# Binder swaps against a Thermoplasmata CoA-binding protein

A glycine, with no side chain to cover its backbone, follows a proline in a loop of the target, a CoA-binding protein from Thermoplasmata. This loop and its neighbours form the site for a 79-residue helical minibinder.

Target sequence: MRIMLIKNEDKILKIAKNAKNVAVVGISENKERASYQISQQIKDRYNLFMVNPRYYGKEILGKKVYASLKDIEEKIDIVNVFRNPKFIEEILREAVEINAKVVWLQPGSENMELIEKYKDKIDIIYNSCLGVVSKMIK

Starting binder: MTEKEKKQLRKDFVRLYVKEGKDLDEIGEILNKKFGLKLPAIAFMMIYQELAKNPEIRKLLYGDSEEAQKLADDYLKGQ

All structures are computed, and calculation, not measurement, decides whether a swap helps, harms or preserves binding. Each candidate carries one or two swaps in the binder and is compared with the incumbent, the best design so far.

## Valine in place of Met45, lysine in place of Ala52

The calculation strongly disfavors this pair. In the starting binder, Met45 reaches from helix 3 to the target's Ala34, Phe82, Gln106 and Pro107, while Ala52 has no lasting contact. The candidate cannot be placed reliably on the target. Short, branched valine may fail to fill methionine's space, but the lysine could also contribute.

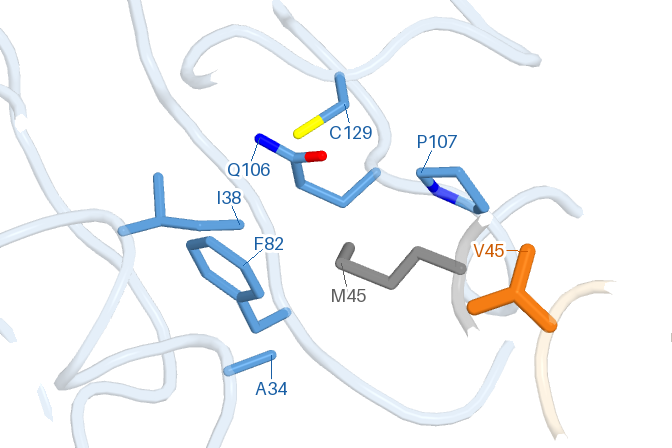
Valine in place of Met45 near target Ala34, Phe82, Gln106 and Pro107, with the old side chain gray, the new one orange and target residues blue. The close-ups each come from a single predicted structure, whose polar contacts are dashed; the text counts only contacts that most of the models share.

## Methionine in place of Tyr62, proline in place of Glu66

With these swaps the modelled interaction gets stronger, and the candidate becomes the incumbent. Tyr62, in helix 4, lies against the target's Glu110, Met112 and Tyr126. Methionine keeps those contacts and the backbone hydrogen bond to Met112, and rests against target Asn127 where tyrosine hydrogen-bonded to it. Position 66, in helix 5, stays clear of the target. A flexible chain may fit better, or proline may steady the binder.

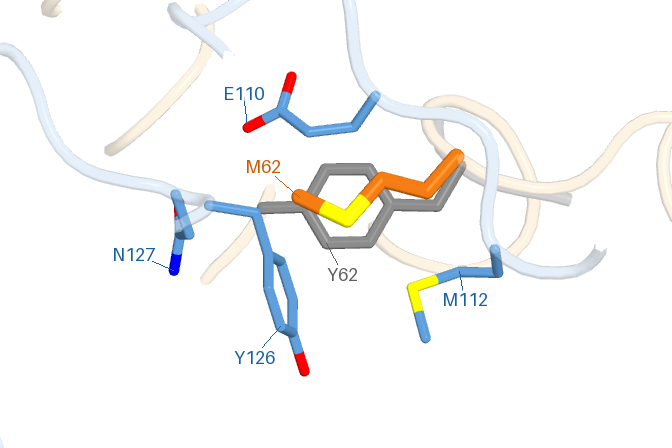
Methionine in place of Tyr62, with target Glu110, Met112, Tyr126 and Asn127.

## Arginine in place of Tyr17, glutamine in place of Tyr48

The pair is predicted to be tolerated without gain, so the incumbent stays. In helix 1, arginine retains tyrosine's contact and backbone hydrogen bond with target Gly108 and also reaches Pro85. In helix 3, glutamine preserves the hydrogen bond to target Glu110 but gives up the ring's packing against it, Pro107 and Gly108. Gains and losses may cancel.

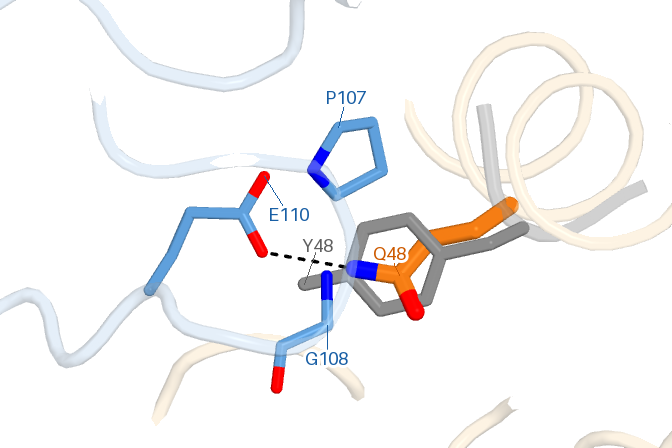
Glutamine in place of Tyr48, with target Pro107, Gly108 and Glu110.

## Histidine in place of Tyr48

This single swap comes out ahead in the prediction and is carried forward. The smaller ring still covers the target's Pro107 and Gly108 but no longer touches or hydrogen-bonds to Glu110, so that bond appears dispensable. Binder Ile42 now meets target Cys129, and binder Gln49 trades Pro107 for Asn127, suggesting that helix 3 settles more comfortably.

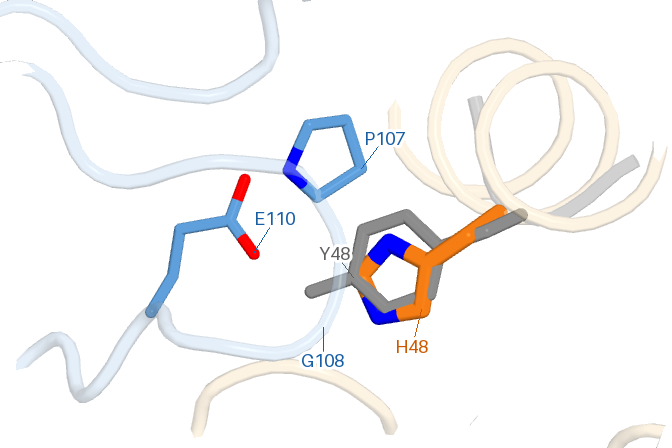
Histidine in place of Tyr48, with target Pro107, Gly108 and Glu110.

## Tryptophan in place of Met62

The modelled interaction gets weaker, and methionine is kept. Tryptophan touches the same target residues but loses the backbone hydrogen bond to Met112, while binder Tyr17 loses its bond to target Gly108. The bulky ring plausibly holds the backbones apart.

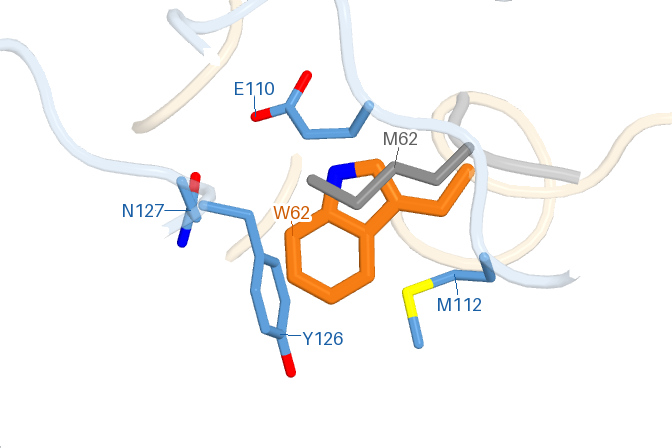
Tryptophan in place of Met62, with target Glu110, Met112, Tyr126 and Asn127.

## Tyrosine in place of Asp23

Tyrosine here is predicted to be very damaging and is dropped. Asp23, in a binder loop, forms a salt bridge with target Arg33. The ring instead lies against the target's Phe82, Arg83 and Asn84 and hydrogen-bonds to the Arg83 backbone. These new contacts apparently cannot make up for the lost charge pair.

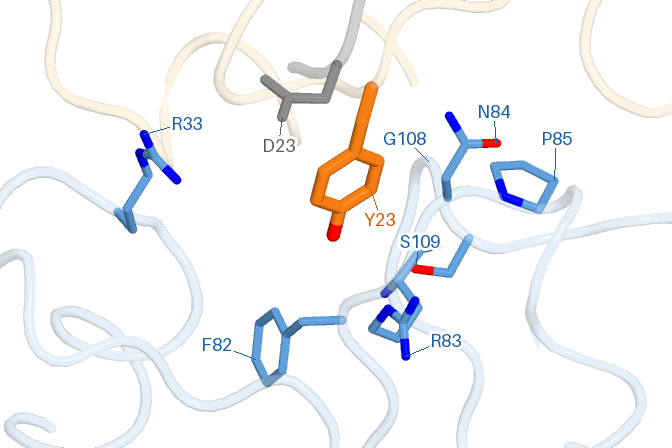
Tyrosine in place of Asp23, with target Arg33, Phe82, Arg83 and Asn84.

## Phenylalanine in place of Leu9, lysine in place of Tyr17

The calculation favors this candidate, which takes over as incumbent. Both swaps are in helix 1, where position 9 has no lasting target contact before or after. Lysine still leans on target Gly108 but lacks tyrosine's hydrogen bond. The backbone of binder Gly21 gains a bond to target Asn84, while binder Met45 leaves Phe82 and Gln106. These mixed changes do not clearly explain the gain, and neither swap can be credited alone.

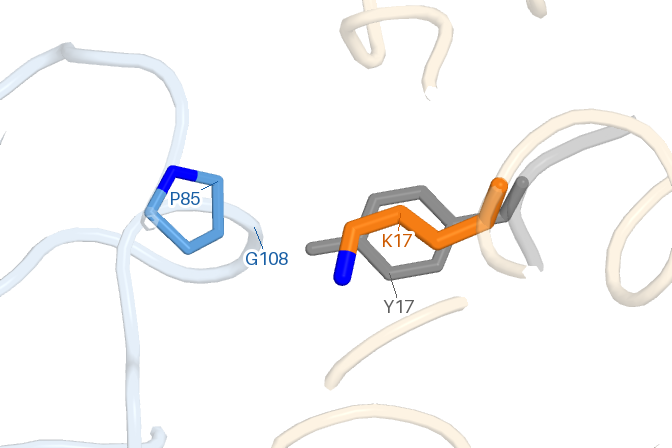
Lysine in place of Tyr17, with target Pro85 and Gly108.

## Lysine in place of His48, histidine in place of Asp64

This candidate falls far behind in the prediction, with no dependable bound arrangement, and is discarded. In the incumbent, His48 rests on target Gly108, and Asp64, in a loop, hydrogen-bonds to target Asn111. Losing the compact ring, the aspartate's bond or both could be responsible.

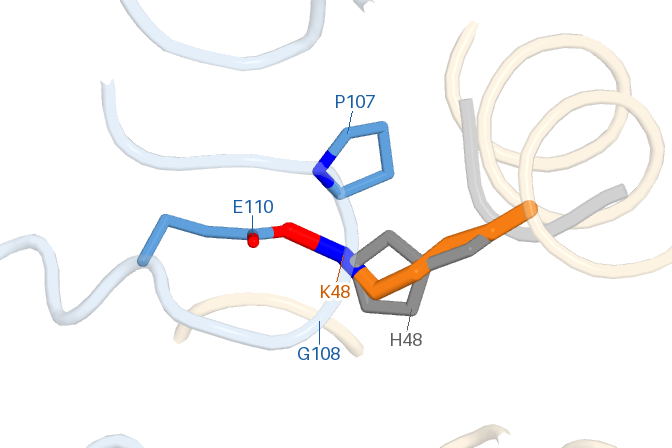
Lysine in place of His48, with target Pro107, Gly108 and Glu110.

## Arginine in place of Ile42

The modelled interaction is essentially unchanged, and isoleucine stays. From helix 3, arginine keeps the contact with target Ile38 and adds a hydrogen bond to Gln41. Its positive charge comes near target Lys135, however, and binder Asp25 loses its salt bridge to Arg33, which may offset the new bond.

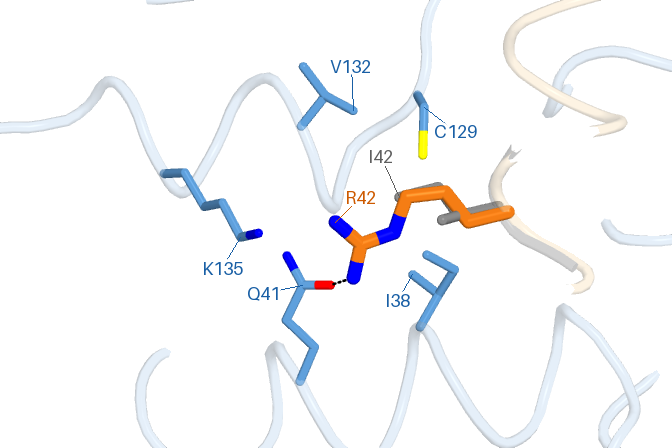
Arginine in place of Ile42, with target Ile38, Gln41 and Lys135.

## Glutamate in place of Asp25

The calculation finds this swap neutral, and it is not adopted. Asp25, in helix 2, lies against target Arg33, forms a salt bridge with it and hydrogen-bonds to the Ala34 backbone. The longer glutamate keeps only the packing. Binder Met45 gains contacts with target Phe82 and Cys129, perhaps compensating.

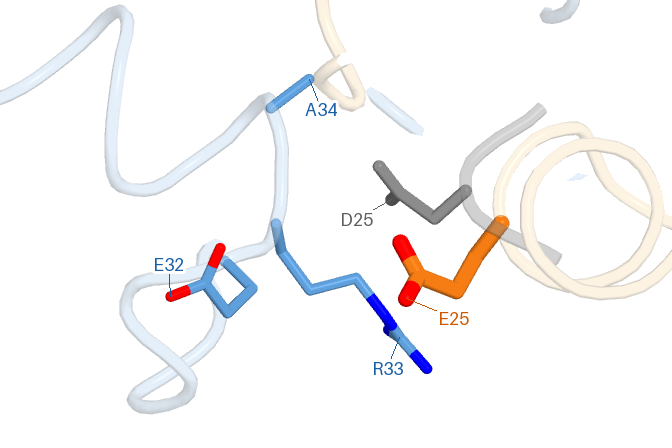
Glutamate in place of Asp25, with target Glu32, Arg33 and Ala34.

## Proline in place of Gln49

The modelled interaction gets much weaker, so glutamine remains. Gln49 rests against target Asn127 and hydrogen-bonds to its backbone. Proline makes no lasting contact and, lacking an amide hydrogen, probably distorts helix 3. The binder shifts on the target, and its Lys17 and His48 both leave Gly108.

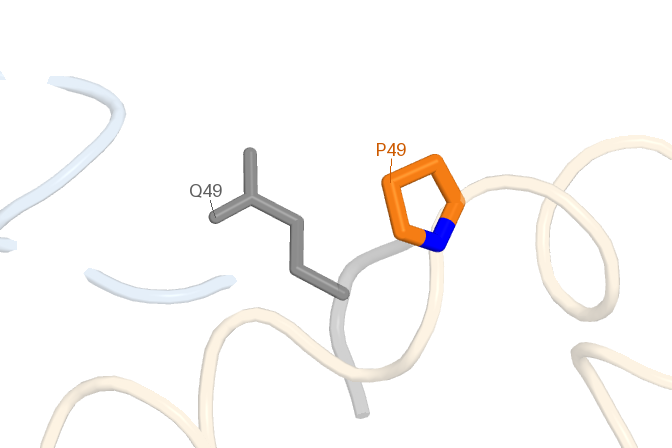
Proline in place of Gln49, with the old binder laid onto the new pose and no target residue close enough to be drawn.

## Isoleucine in place of Lys17, lysine in place of Leu24

Together these are heavily disfavored by the calculation, and neither is kept. Both original residues lie against target Gly108. Isoleucine loses touch with the target, and the new lysine in helix 2 only grazes Ala34, Phe82, Pro107 and Ser109. Uncovering the glycine and putting a charge beside nonpolar groups are both plausible costs.

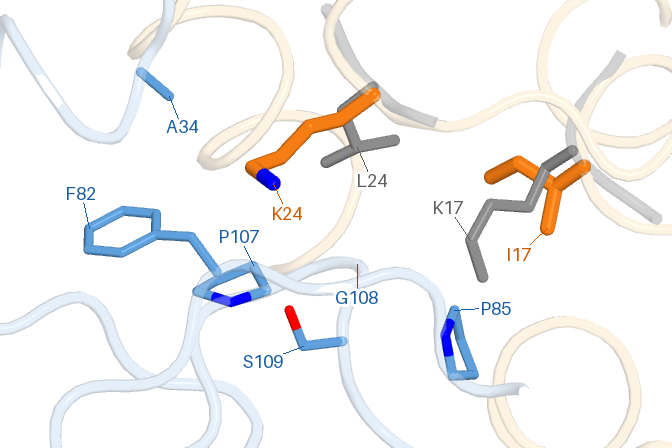
Lysine in place of Leu24 and isoleucine in place of Lys17, with target Ala34, Phe82, Pro107, Gly108 and Ser109.

## Valine in place of Ile42

Valine is predicted to be tolerated but does not displace the incumbent. Though a carbon shorter, it still reaches target Ile38, so isoleucine's extra length seems to add little.

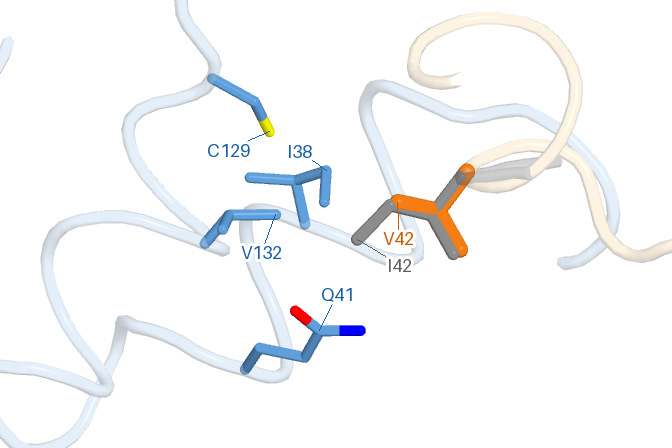
Valine in place of Ile42, with target Ile38, Gln41, Cys129 and Val132.

## Valine in place of Asp25, histidine in place of Asp64

The pair comes out behind in the prediction and is set aside. Valine touches target Arg33 but can form neither the salt bridge nor the hydrogen bond to Ala34. Histidine keeps the backbone bond to target Glu113 and removes a like-charge pairing with it, but replaces the hydrogen bond to Asn111 with packing against Asn111 and Pro85. Lost polar contacts at either position may explain the decline.

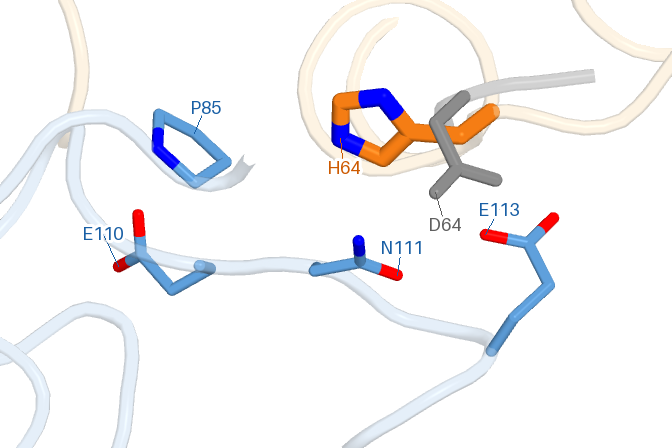
Histidine in place of Asp64, with target Pro85, Glu110, Asn111 and Glu113.

## Glutamate in place of Asp25, phenylalanine in place of Ile42

This candidate finishes level in the prediction, leaving the incumbent in place. Glutamate again keeps only its packing against target Arg33, while phenylalanine spans target Ile38 and Val132. Binder Met45 moves from Ile38 toward Phe82, Gln106 and Cys129. The extra nonpolar contact may simply balance the missing bonds.

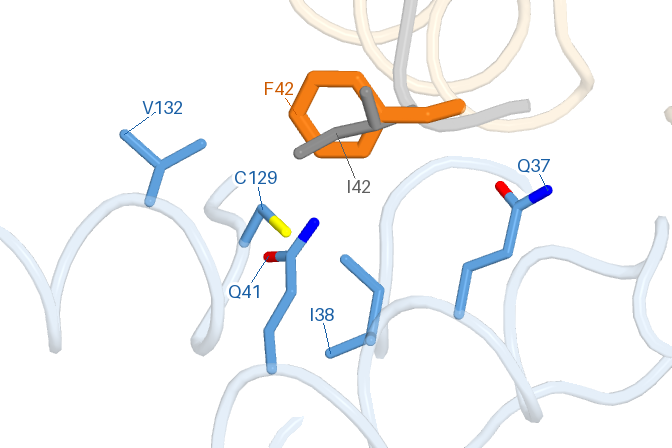
Phenylalanine in place of Ile42, with target Ile38 and Val132.

## Serine in place of Ala41, tyrosine in place of His48

The calculation disfavors these helix 3 swaps, and both are dropped. Serine keeps alanine's contact with target Ala34 and adds a hydrogen bond to the Glu32 backbone. Tyrosine regains target Pro107 and the bond to Glu110. Yet binder Ile42, Met45 and Met46 lose the target's Ile38, Ala34 and Val132, respectively. This fits the earlier preference for histidine, although serine may share the cost.

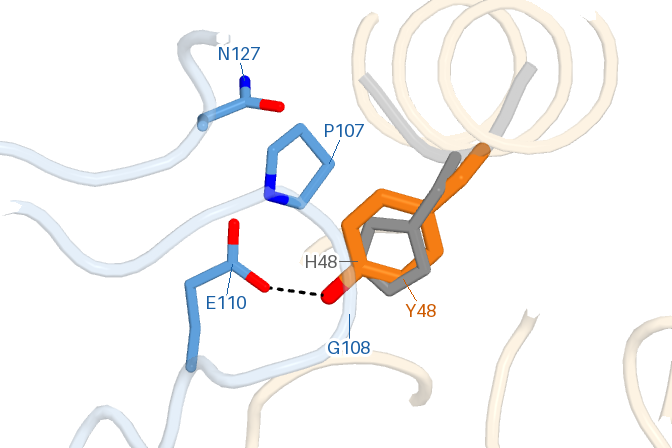
Tyrosine in place of His48, with target Pro107, Gly108 and Glu110.

## Arginine in place of Met45, valine in place of Gly63

The combination is predicted to be damaging, and the incumbent holds. Arginine keeps the target's Ala34 and Pro107 and trades Ile38 for Cys129, bringing a charge into largely nonpolar surroundings. In the loop, glycine only brushes target Glu113, whereas valine meets Met112, and neighbouring binder Asp64 loses its bond to Asn111. Either the charge or a stiffer loop could be the cause.

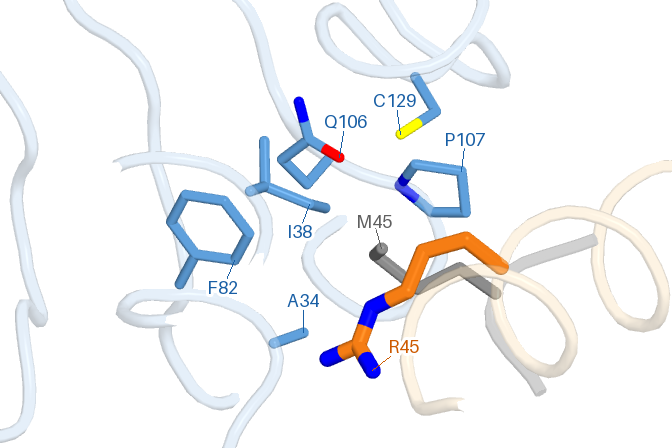
Arginine in place of Met45, with target Ala34, Ile38, Pro107 and Cys129.

## The best design

The best design overall carries phenylalanine in place of Leu9, lysine in place of Tyr17, histidine in place of Tyr48, methionine in place of Tyr62 and proline in place of Glu66. It comes out far ahead of the start in the prediction, with a confidently modelled interface.

Final binder: MTEKEKKQFRKDFVRLKVKEGKDLDEIGEILNKKFGLKLPAIAFMMIHQELAKNPEIRKLLMGDSPEAQKLADDYLKGQ

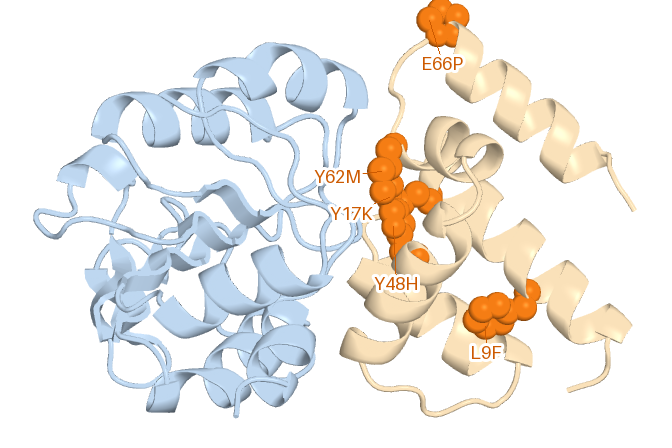
The final complex, with the target pale blue, the binder pale orange and side chains that differ from the start as orange spheres.

## What this target wants

The predictions favor close cover over target Gly108, supplied by binder Lys17, Leu24 and His48, with histidine preferred to tyrosine at 48. They also favor flexible, nonpolar side chains at 45 and 62: one methionine against the target's Ala34, Ile38 and Pro107, the other against Met112 and Tyr126, short of the bulk that breaks the backbone bond there. The evidence for positions 17, 24 and 45 comes only from paired swaps.

Among polar contacts, the calculation supports keeping Asp23 opposite target Arg33, Gln49 at target Asn127 and, less certainly, Asp64 at target Asn111. Position 25 accepts either acid, and position 42 takes small, aromatic or charged side chains with little predicted effect.

The swaps to avoid, on these predictions, are tyrosine at 23, proline at 49 and tryptophan at 62. Positive charges at 24, 45 and 48 are also suspect, though none is tested alone.